The target is a DUF6293 domain-containing protein from a Micrarchaeota archaeon, with the sequence: MEFLFRKEPAKVLLFLKGRDSAYLSEIARETGTTYVYVTNYISVLEKKGMVSVESEGKKKMVKLTEKGKDISAHVEEIRRRVE

The starting design is an antibody Fv: VH: EVQLVQSGAEVKKPGASVKVSCKASGYTFTDYSIYWVRQAPGQGLEWIGEIFILLGVINFNEKFKSRATLTVDTSTSTAYLELSSLRSEDTAVYYCARDGDDDYWGQGTLVTVSS VL: DIQMTQSPSSLSASVGDRVTITCKASQNIDEIVAWFQQKPGKAPKGLIRSFGELESGVPSRFSGSGSGTDFTLTISSLQPEDFATYYCQQGYNYPRTFGQGTKVEIK

Predicted starting complex, target first:
């Protein structure tokens, strides 16, 4: 839970907030977070209902759910106020 | 500076267990994953498994899953690999490594399994 | 498991030579390949991470390229300190797997 505010998890979450959807490799590339970390983090977020993952061939597309959008907006607001 | 310092060499009998430690310093321990790799004498590298400390996620190479345990002690910033039911083919140098923006490895721990 | 096949298994080269090592994945791994250098008695050292990104402190003579299944590590002008064994690794699917290694030796 608190991990949502840690540097790498927050970067991934806020990257997704700024987009409709993204592939796992795209998230890794654009946030500078390792692919393996991204895949494991997205799996955790999916279990919490914050993202949906749609398979497209061998690629996986990640999209924030309504819950994920709401939480990411609050994370962004808190980070903005403490920065 | 980031450092991973591993425990010393071990000599074990077949059927025993070994626990290798990996003490991390110079960074926030919980922010990064730790993975383990072994290298048998004169051979290549074999990935054993990985622990994502902050996420509470552990992934294993299926080859080791029944015999390997990955743990951490966040109060001492130390990761552990325990391998049970040792066989002679488990003789190898065992490395811990931190995955992330830059790559860091421990110095290696030689585990010798002989009868 | 995704197999990573390196070629060649070994090569002999002189200081100043351009060296090319290839790694082939048994299935598409996007650009999720890393390259490591290992000298005898030492831990591996990361050279290039996914997307062809150089690790900090790694000389610019090292470069990585490729996507899909075919990947290349290039050393543009071999230096004395570059004689080592090189490994590719995929991190696209578990288990992470390494190539068998390529030993670069002095000619």
């Amino acid at each position: 839970m608190e991990f949502l505010f840690r540097k790498e998890p927050a970067k991934v979450l806020l990257f997704l907030k700024g987009r409709d959807s993204a592939y796992l490799s795209e998230i890794a590339r654009e946030t500078g977070t390792t692919y393996v970390y991204v895949t494991n983090y997205i799996s955790v977020l999916e279990k919490k209902g914050m993202v949906s993952v749609e398979s497209e061939g061998k690629k996986k597309m990640v999209k924030l759910t309504e819950k994920g959008k709401d939480i990411s907006a609050h994370v962004e607001e808190i980070r903005r106020r403490v920065e | 500076e980031v450092q991973l310092v591993q425990s010393g060499a071990e000599v074990k009998k077949p059927g025993a267990s070994v626990k290798v430690s990996c003490k991390a310093s110079g960074y926030t321990f919980t922010d990064y994953s730790i993975y383990w790799v072994r290298q048998a004498p004169g051979q290549g590298l074999e990935w054993i498994g990985e622990i994502f400390i902050l996420l509470g996620v552990i992934n294993f190479n299926e080859k080791f899953k029944s015999r390997a345990t990955l743990t951490v002690d966040t109060s001492t910033s130390t990761a552990y690999l325990e391998l049970s039911s040792l066989r002679s083919e488990d003789t190898a140098v065992y490395y811990c490594a931190r995955d992330g923006d830059d790559d860091y490895w421990g110095q290696g721990t030689l585990v010798t399994v002989s009868s | 498991d995704i197999q990573m096949t390196q070629s060649p298994s070994s090569l002999s080269a002189s200081v100043g030579d351009r060296v090319t090592i290839t790694c082939k994945a048994s299935q598409n791994i996007d650009e999720i390949v890393a390259w490591f250098q290992q000298k005898p008695g030492k831990a591996p050292k990361g050279l290039i991470r996914s997307f062809g990104e150089l690790e900090s402190g790694v000389p610019s003579r090292f470069s990585g390229s490729g996507s899909g299944t075919d990947f290349t590590l290039t050393i543009s002008s071999l230096q004395p300190e570059d004689f080592a064994t090189y490994y590719c690794q995929q991190g696209y699917n578990y288990p992470r797997t390494f190539g068998q290694g390529t030993k670069v030796e002095i000619k």

The site is mostly helical, taking in target F3, S25, A28, R29, Y35, V36, Y37, N40 and Y41, along with loop residues such as R6 and K58. At the start, VH covers F3, R6 and the helical face from V36 to Y41. VL meets S25, A28, R29, Y35 and K58, and shares V36 and N40 with VH.

Binder residues carry a VH or VL prefix, and unprefixed residues belong to the target. Numbering runs sequentially along each chain. All structures and outcomes here are computed predictions of the interface, not measurements.

## Step 1: VH T30I

VH T30I, in CDR-H1, is predicted to improve binding and gives a new running best. The threonine hydrogen-bonds to R6, whereas isoleucine only grazes it. Meanwhile, VH L55 gains contact with F3. That added hydrophobic packing may outweigh the lost hydrogen bond, although the link to the mutation is indirect.

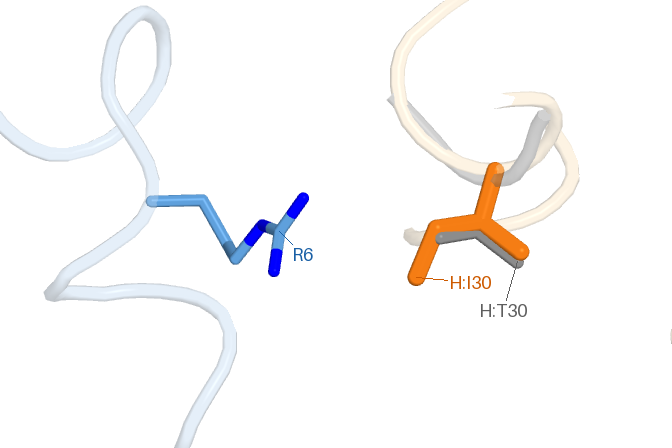
VH T30I beside target R6, with the old side chain in gray, the new one in orange and the target in blue. Each close-up shows one of several predicted models, with close polar atoms joined by dashes; some don't hold up in repeat predictions, and the text doesn't count them.

## Step 2: VH F52L

With VH F52L in CDR-H2, predicted binding is weaker, so phenylalanine stays. Its ring lies against V36, Y37 and N40. Leucine keeps Y37 and N40 but loses V36, which suggests that it is too small to span this helical patch.

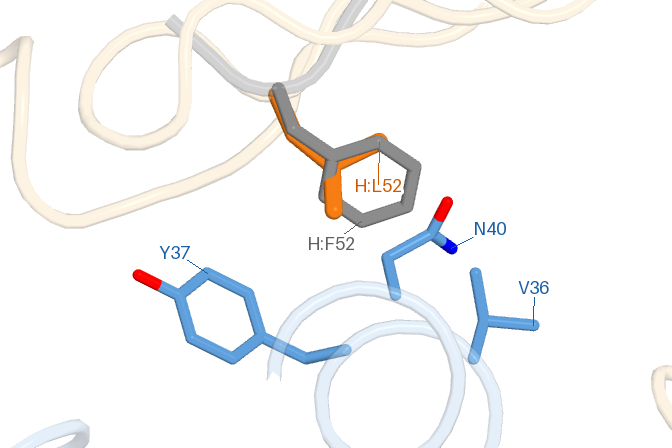
VH F52L with target V36, Y37 and N40.

## Step 3: VL Y92F

The CDR-L3 mutation VL Y92F is predicted to be neutral and is not carried forward. Either ring rests against Y35. The tyrosine's starting hydrogen bond to the K58 backbone is not seen in the running best's model, and the hydroxyl appears to add little at this stage.

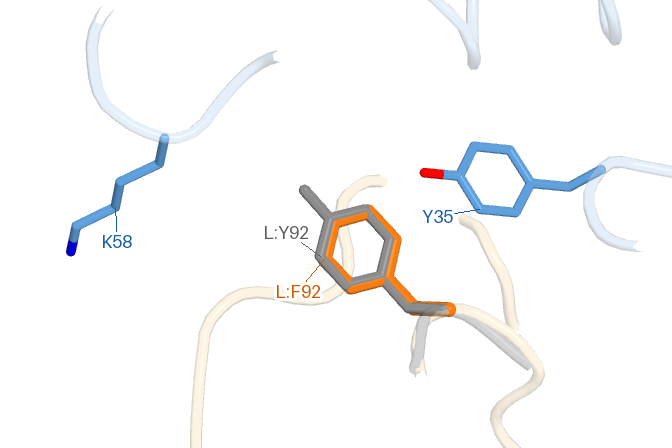
VL Y92F with target Y35 and K58.

## Step 4: VL N28F

VL N28F, in CDR-L1, gives higher predicted affinity and joins the running best. Asparagine has no stable partner on the target, while phenylalanine lies against K58 and the strand residue K59. The long hydrocarbon stems of lysines can support an aromatic ring, which plausibly explains the gain. Salt bridges also appear from VL D30 to K59 and from VH D101 to K7.

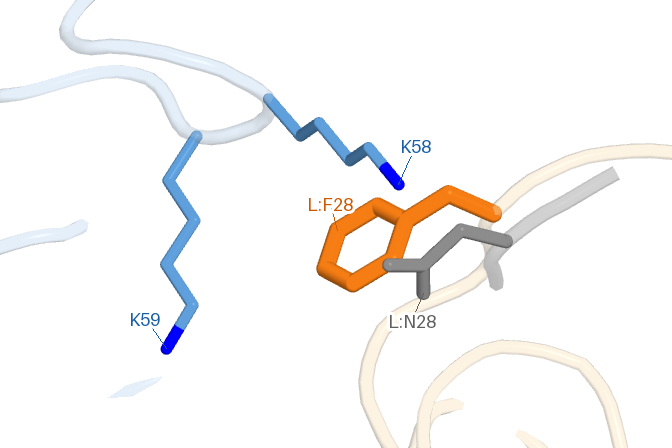
VL N28F with target K58 and K59.

## Step 5: VH F52Y

VH F52Y is predicted to impair binding and is dropped. Tyrosine meets V36, Y37 and N40 just as phenylalanine does, so the contacts do not explain the loss. One possibility is that the added hydroxyl is crowded or lacks a good polar partner.

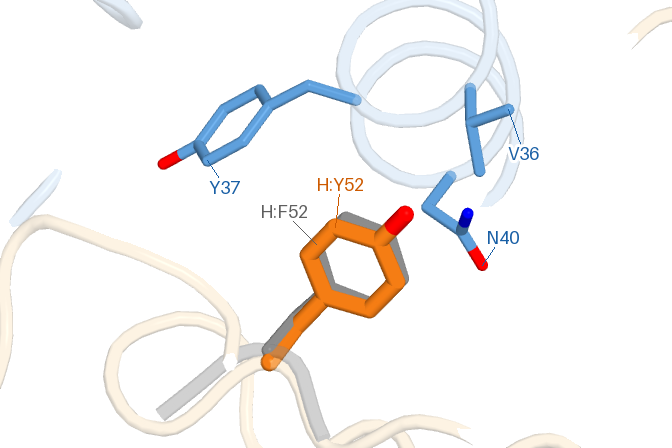
VH F52Y with target V36, Y37 and N40.

## Step 6: VH Y32V

Predicted affinity is essentially unchanged by VH Y32V in CDR-H1, and the running best keeps tyrosine. The ring only brushes K7, and valine makes no lasting contact. The salt bridge from VH D101 to K7 also disappears, suggesting that neither it nor the ring contributes much.

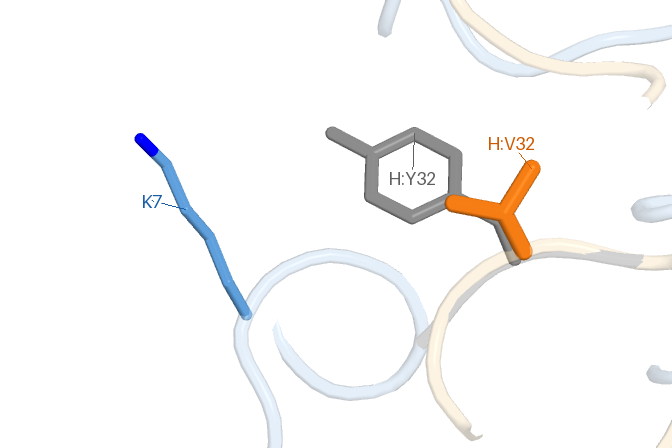
VH Y32V with target K7.

## Step 7: VL D30N

VL D30N, in CDR-L1, is predicted to be deleterious, so aspartate remains. Asparagine preserves the hydrogen bond to S25 but cannot form the salt bridge to K59. The bridge from VH D101 to K7 goes too, but its loss had no evident cost in step 6. Since the two side chains are nearly the same shape, the missing charge beside K59 is the likelier cause.

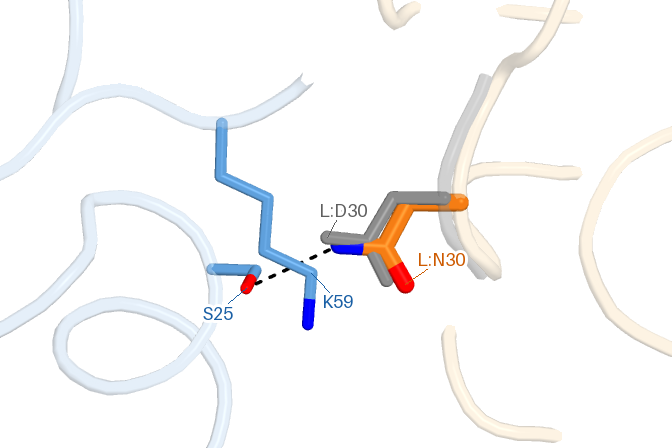
VL D30N with target S25 and K59.

## Step 8: VH D31T and VL Y92N

Combining VH D31T in CDR-H1 with VL Y92N in CDR-L3 makes predicted binding much weaker, and neither is kept. Threonine gives up the salt bridge to R6 and only skims R6 and Y37. Asparagine hydrogen-bonds to Y35, in place of a tyrosine that in the current model both packs against Y35 and bonds to the K58 backbone.

Elsewhere, VH L54 loses its contact with P9 and VH D101 its bridge to K7. Both the lost charge pair at R6 and the lost ring could matter, and their shares cannot be separated.

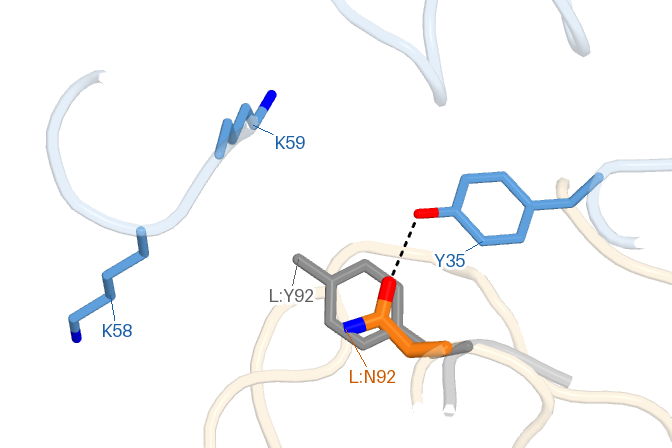
VL Y92N with target Y35, K58 and K59.

## Step 9: VL F28E and VL D30R

Predicted affinity is far lower with VL F28E and VL D30R, both in CDR-L1, and the pair is discarded. Glutamate finds no steady partner where the ring covered K58 and K59. Arginine touches K59 but lacks the aspartate's salt bridge and its hydrogen bond to S25. VL F51 also loses S25, and VH D101 loses K7. Reduced packing and a positive charge beside a lysine may both contribute.

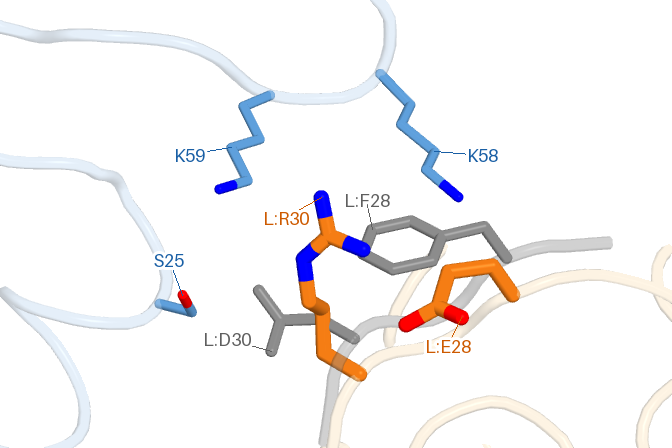
VL F28E and VL D30R with target S25, K58 and K59.

## Step 10: VH L54S and VH D103S

VH L54S in CDR-H2 and VH D103S in CDR-H3 are together predicted to be beneficial, and both enter the running best. Leucine packs against F3, R6 and P9, while the serine replacing it makes only glancing contact with F3, R6 and Y37. VH I30 now settles against R6, perhaps because the smaller side chain leaves room.

VH position 103 has no consistent target contact before or after, and the bridge from VH D101 to K7 is lost. The contacts do not clearly account for the gain, and neither mutation can be credited alone.

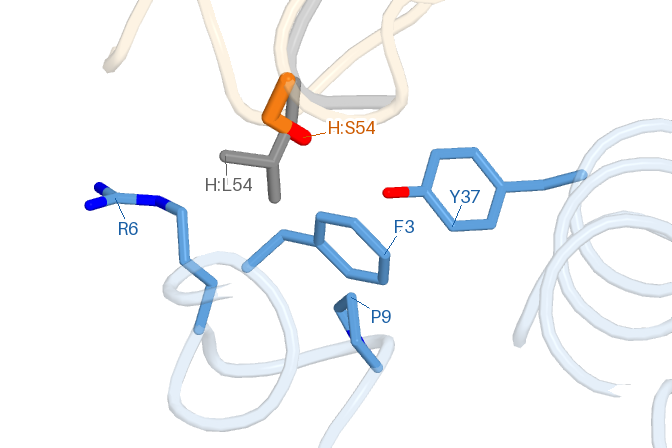
VH L54S with target F3, R6, P9 and Y37.

## Step 11: VH F52L and VH S54L

VH F52L with the reversion VH S54L lowers predicted affinity, leaving the running best unchanged. Leucine at VH position 52 again loses V36. The restored VH L54 regains F3, R6 and P9, while VH I30 stops packing against R6. This fits the idea that these two side chains compete for room around R6, though losing V36 could be enough to explain the result.

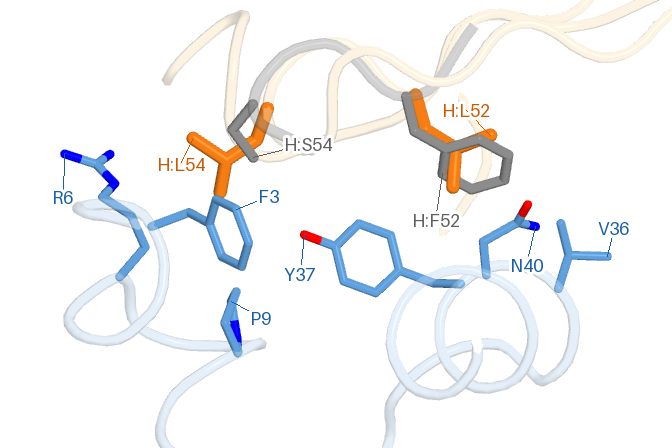
VH F52L and VH S54L with target F3, R6, P9, V36, Y37 and N40.

## Step 12: VH G100S and VL R96Y

The pairing of VH G100S in CDR-H3 and VL R96Y in CDR-L3 is predicted to impair binding and is set aside. Serine, like glycine, hardly reaches T34. The new tyrosine lies against V36 as the arginine does, but VL Y94 loses its own contact with V36. The added ring may displace that neighbour, although a cost from replacing the flexible glycine is also possible.

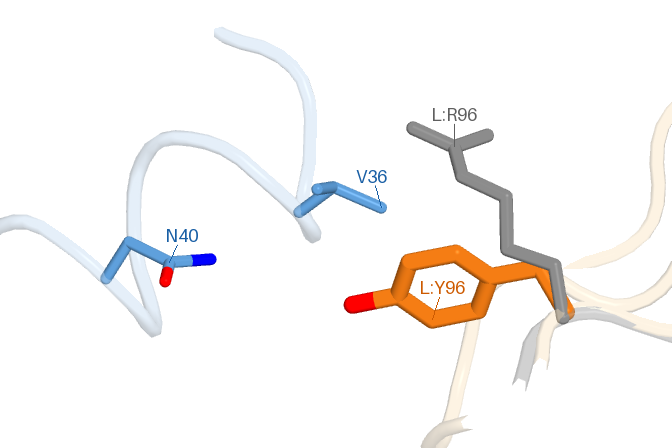
VL R96Y with target V36 and N40.

## Step 13: VH L55K and VL F51I

With VH L55K in CDR-H2 and VL F51I in CDR-L2, predicted binding is much weaker, and neither is retained. The variant cannot be placed reliably on the target, so its contacts are unknown. In the running best, VH L55 sits among F3, Y37, N40 and Y41, and VL F51 covers S25, A28 and R29. A charge in the largely aromatic patch could be costly, as could removing the flat ring from the other surface.

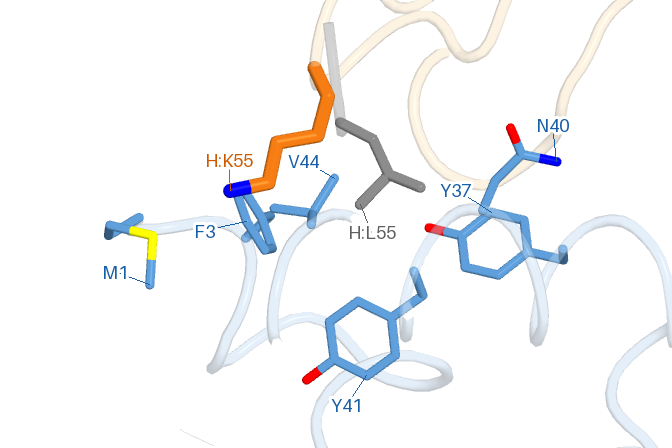
VH L55K, laid onto the earlier design's pose, with target M1, F3, Y37, N40, Y41 and V44.

## Step 14: VH F52L

VH F52L alone, now in the design carrying VH S54 and VH S103, is again predicted to be deleterious and is not kept. Leucine holds Y37 and N40 but misses V36. VH S54 gains a hydrogen bond to Y37, which apparently does not compensate.

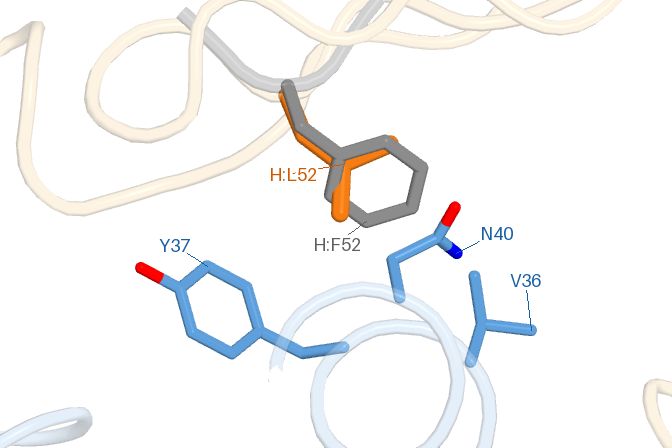
VH F52L against target V36, Y37 and N40.

## Step 15: VH F52Y

Repeating VH F52Y on the current running best gives far lower predicted affinity, so phenylalanine stays. The ring still meets V36, Y37 and N40, and the contacts explain neither the penalty nor why it exceeds that in step 5. Both results suggest that this spot tolerates the hydroxyl poorly.

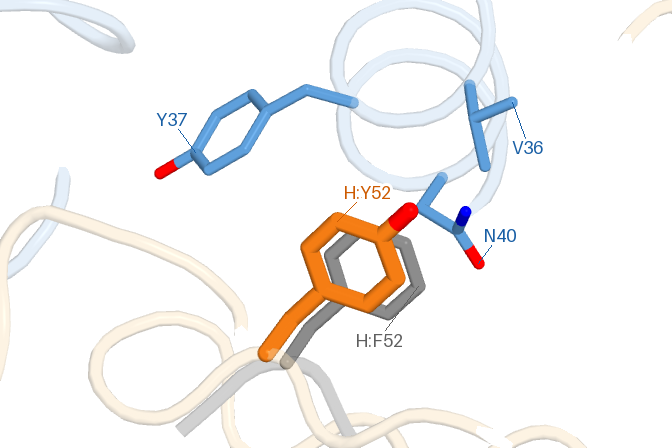
VH F52Y against target V36, Y37 and N40.

## Step 16: VH D31L and VL Y94I

VH D31L in CDR-H1 plus VL Y94I in CDR-L3 is predicted to impair binding severely, and both are dropped. Leucine rests against R6 but cannot pair with its charge as aspartate does. Isoleucine has no stable contact, whereas the tyrosine packs against V36 and hydrogen-bonds to N40. As in step 8, a large loss accompanies removal of the R6 salt bridge, but a second mutation leaves the cause uncertain.

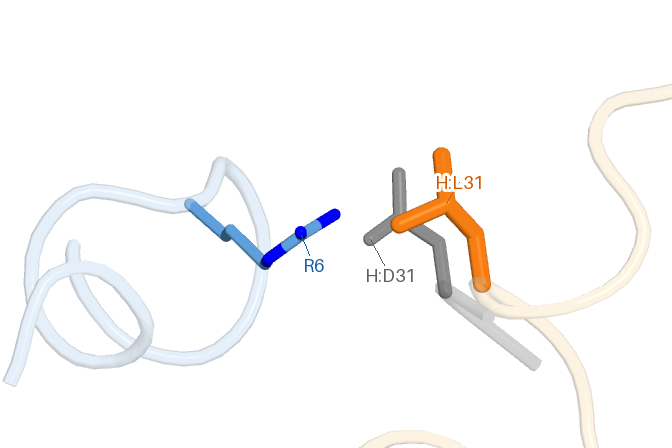
VH D31L with target R6.

## Step 17: VL F28W

VL F28W, in CDR-L1, leaves predicted binding about the same and is not adopted. Tryptophan covers K58 and K59 as phenylalanine does, while the salt bridge from VL D30 to K59 is lost. The larger ring may offset that loss without giving a net advantage.

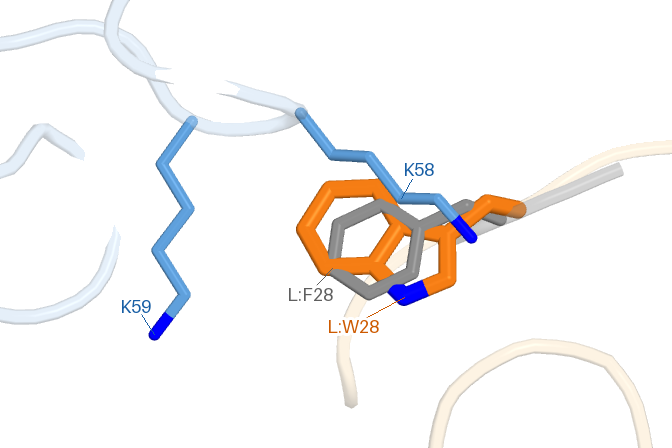
VL F28W with target K58 and K59.

## The final design

The overall best is the design from step 10, carrying VH T30I, VH L54S, VH D103S and VL N28F. Its predicted binding is much stronger than that of the starting design, and its interface is modelled with confidence.

Its sequence is: VH: EVQLVQSGAEVKKPGASVKVSCKASGYTFIDYSIYWVRQAPGQGLEWIGEIFISLGVINFNEKFKSRATLTVDTSTSTAYLELSSLRSEDTAVYYCARDGDDSYWGQGTLVTVSS VL: DIQMTQSPSSLSASVGDRVTITCKASQFIDEIVAWFQQKPGKAPKGLIRSFGELESGVPSRFSGSGSGTDFTLTISSLQPEDFATYYCQQGYNYPRTFGQGTKVEIK

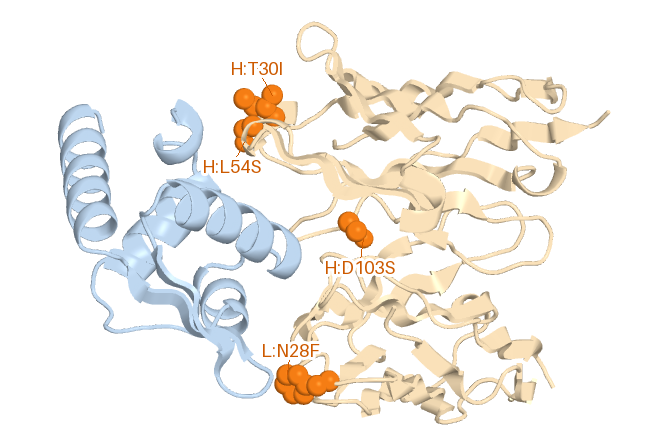
The whole final complex, with the target in pale blue, the binder in pale orange and side chains that differ from the start as orange spheres.

## What this target wants from a binder

On the helical face around V36, Y37 and N40, the predictions favor phenylalanine at VH position 52, where both leucine and tyrosine repeatedly lower predicted affinity. At K58 and K59 they favor an aromatic ring at VL position 28, either phenylalanine or tryptophan, beside a negatively charged VL D30. Near R6 they prefer isoleucine to threonine at VH position 30, and they favor serines at VH positions 54 and 103, introduced only as a pair.

Paired mutations give less direct support for keeping an acidic VH D31 against R6, a hydrophobic VH L55 among the target's aromatic residues, and the ring of VL F51 over S25, A28 and R29. The same holds for a ring at VL position 92 against Y35, where tyrosine and phenylalanine appear equivalent, and for VL Y94 and VL R96 around V36. VL E31 pairs with R29 and VL I32 lies against Y35, but neither is tested.

The predictions argue against neutralizing or reversing the charges facing R6 and K59, shrinking the rings that pack against the target, and probably placing a charge in the patch around F3 and Y41. They place little value on contacts with K7.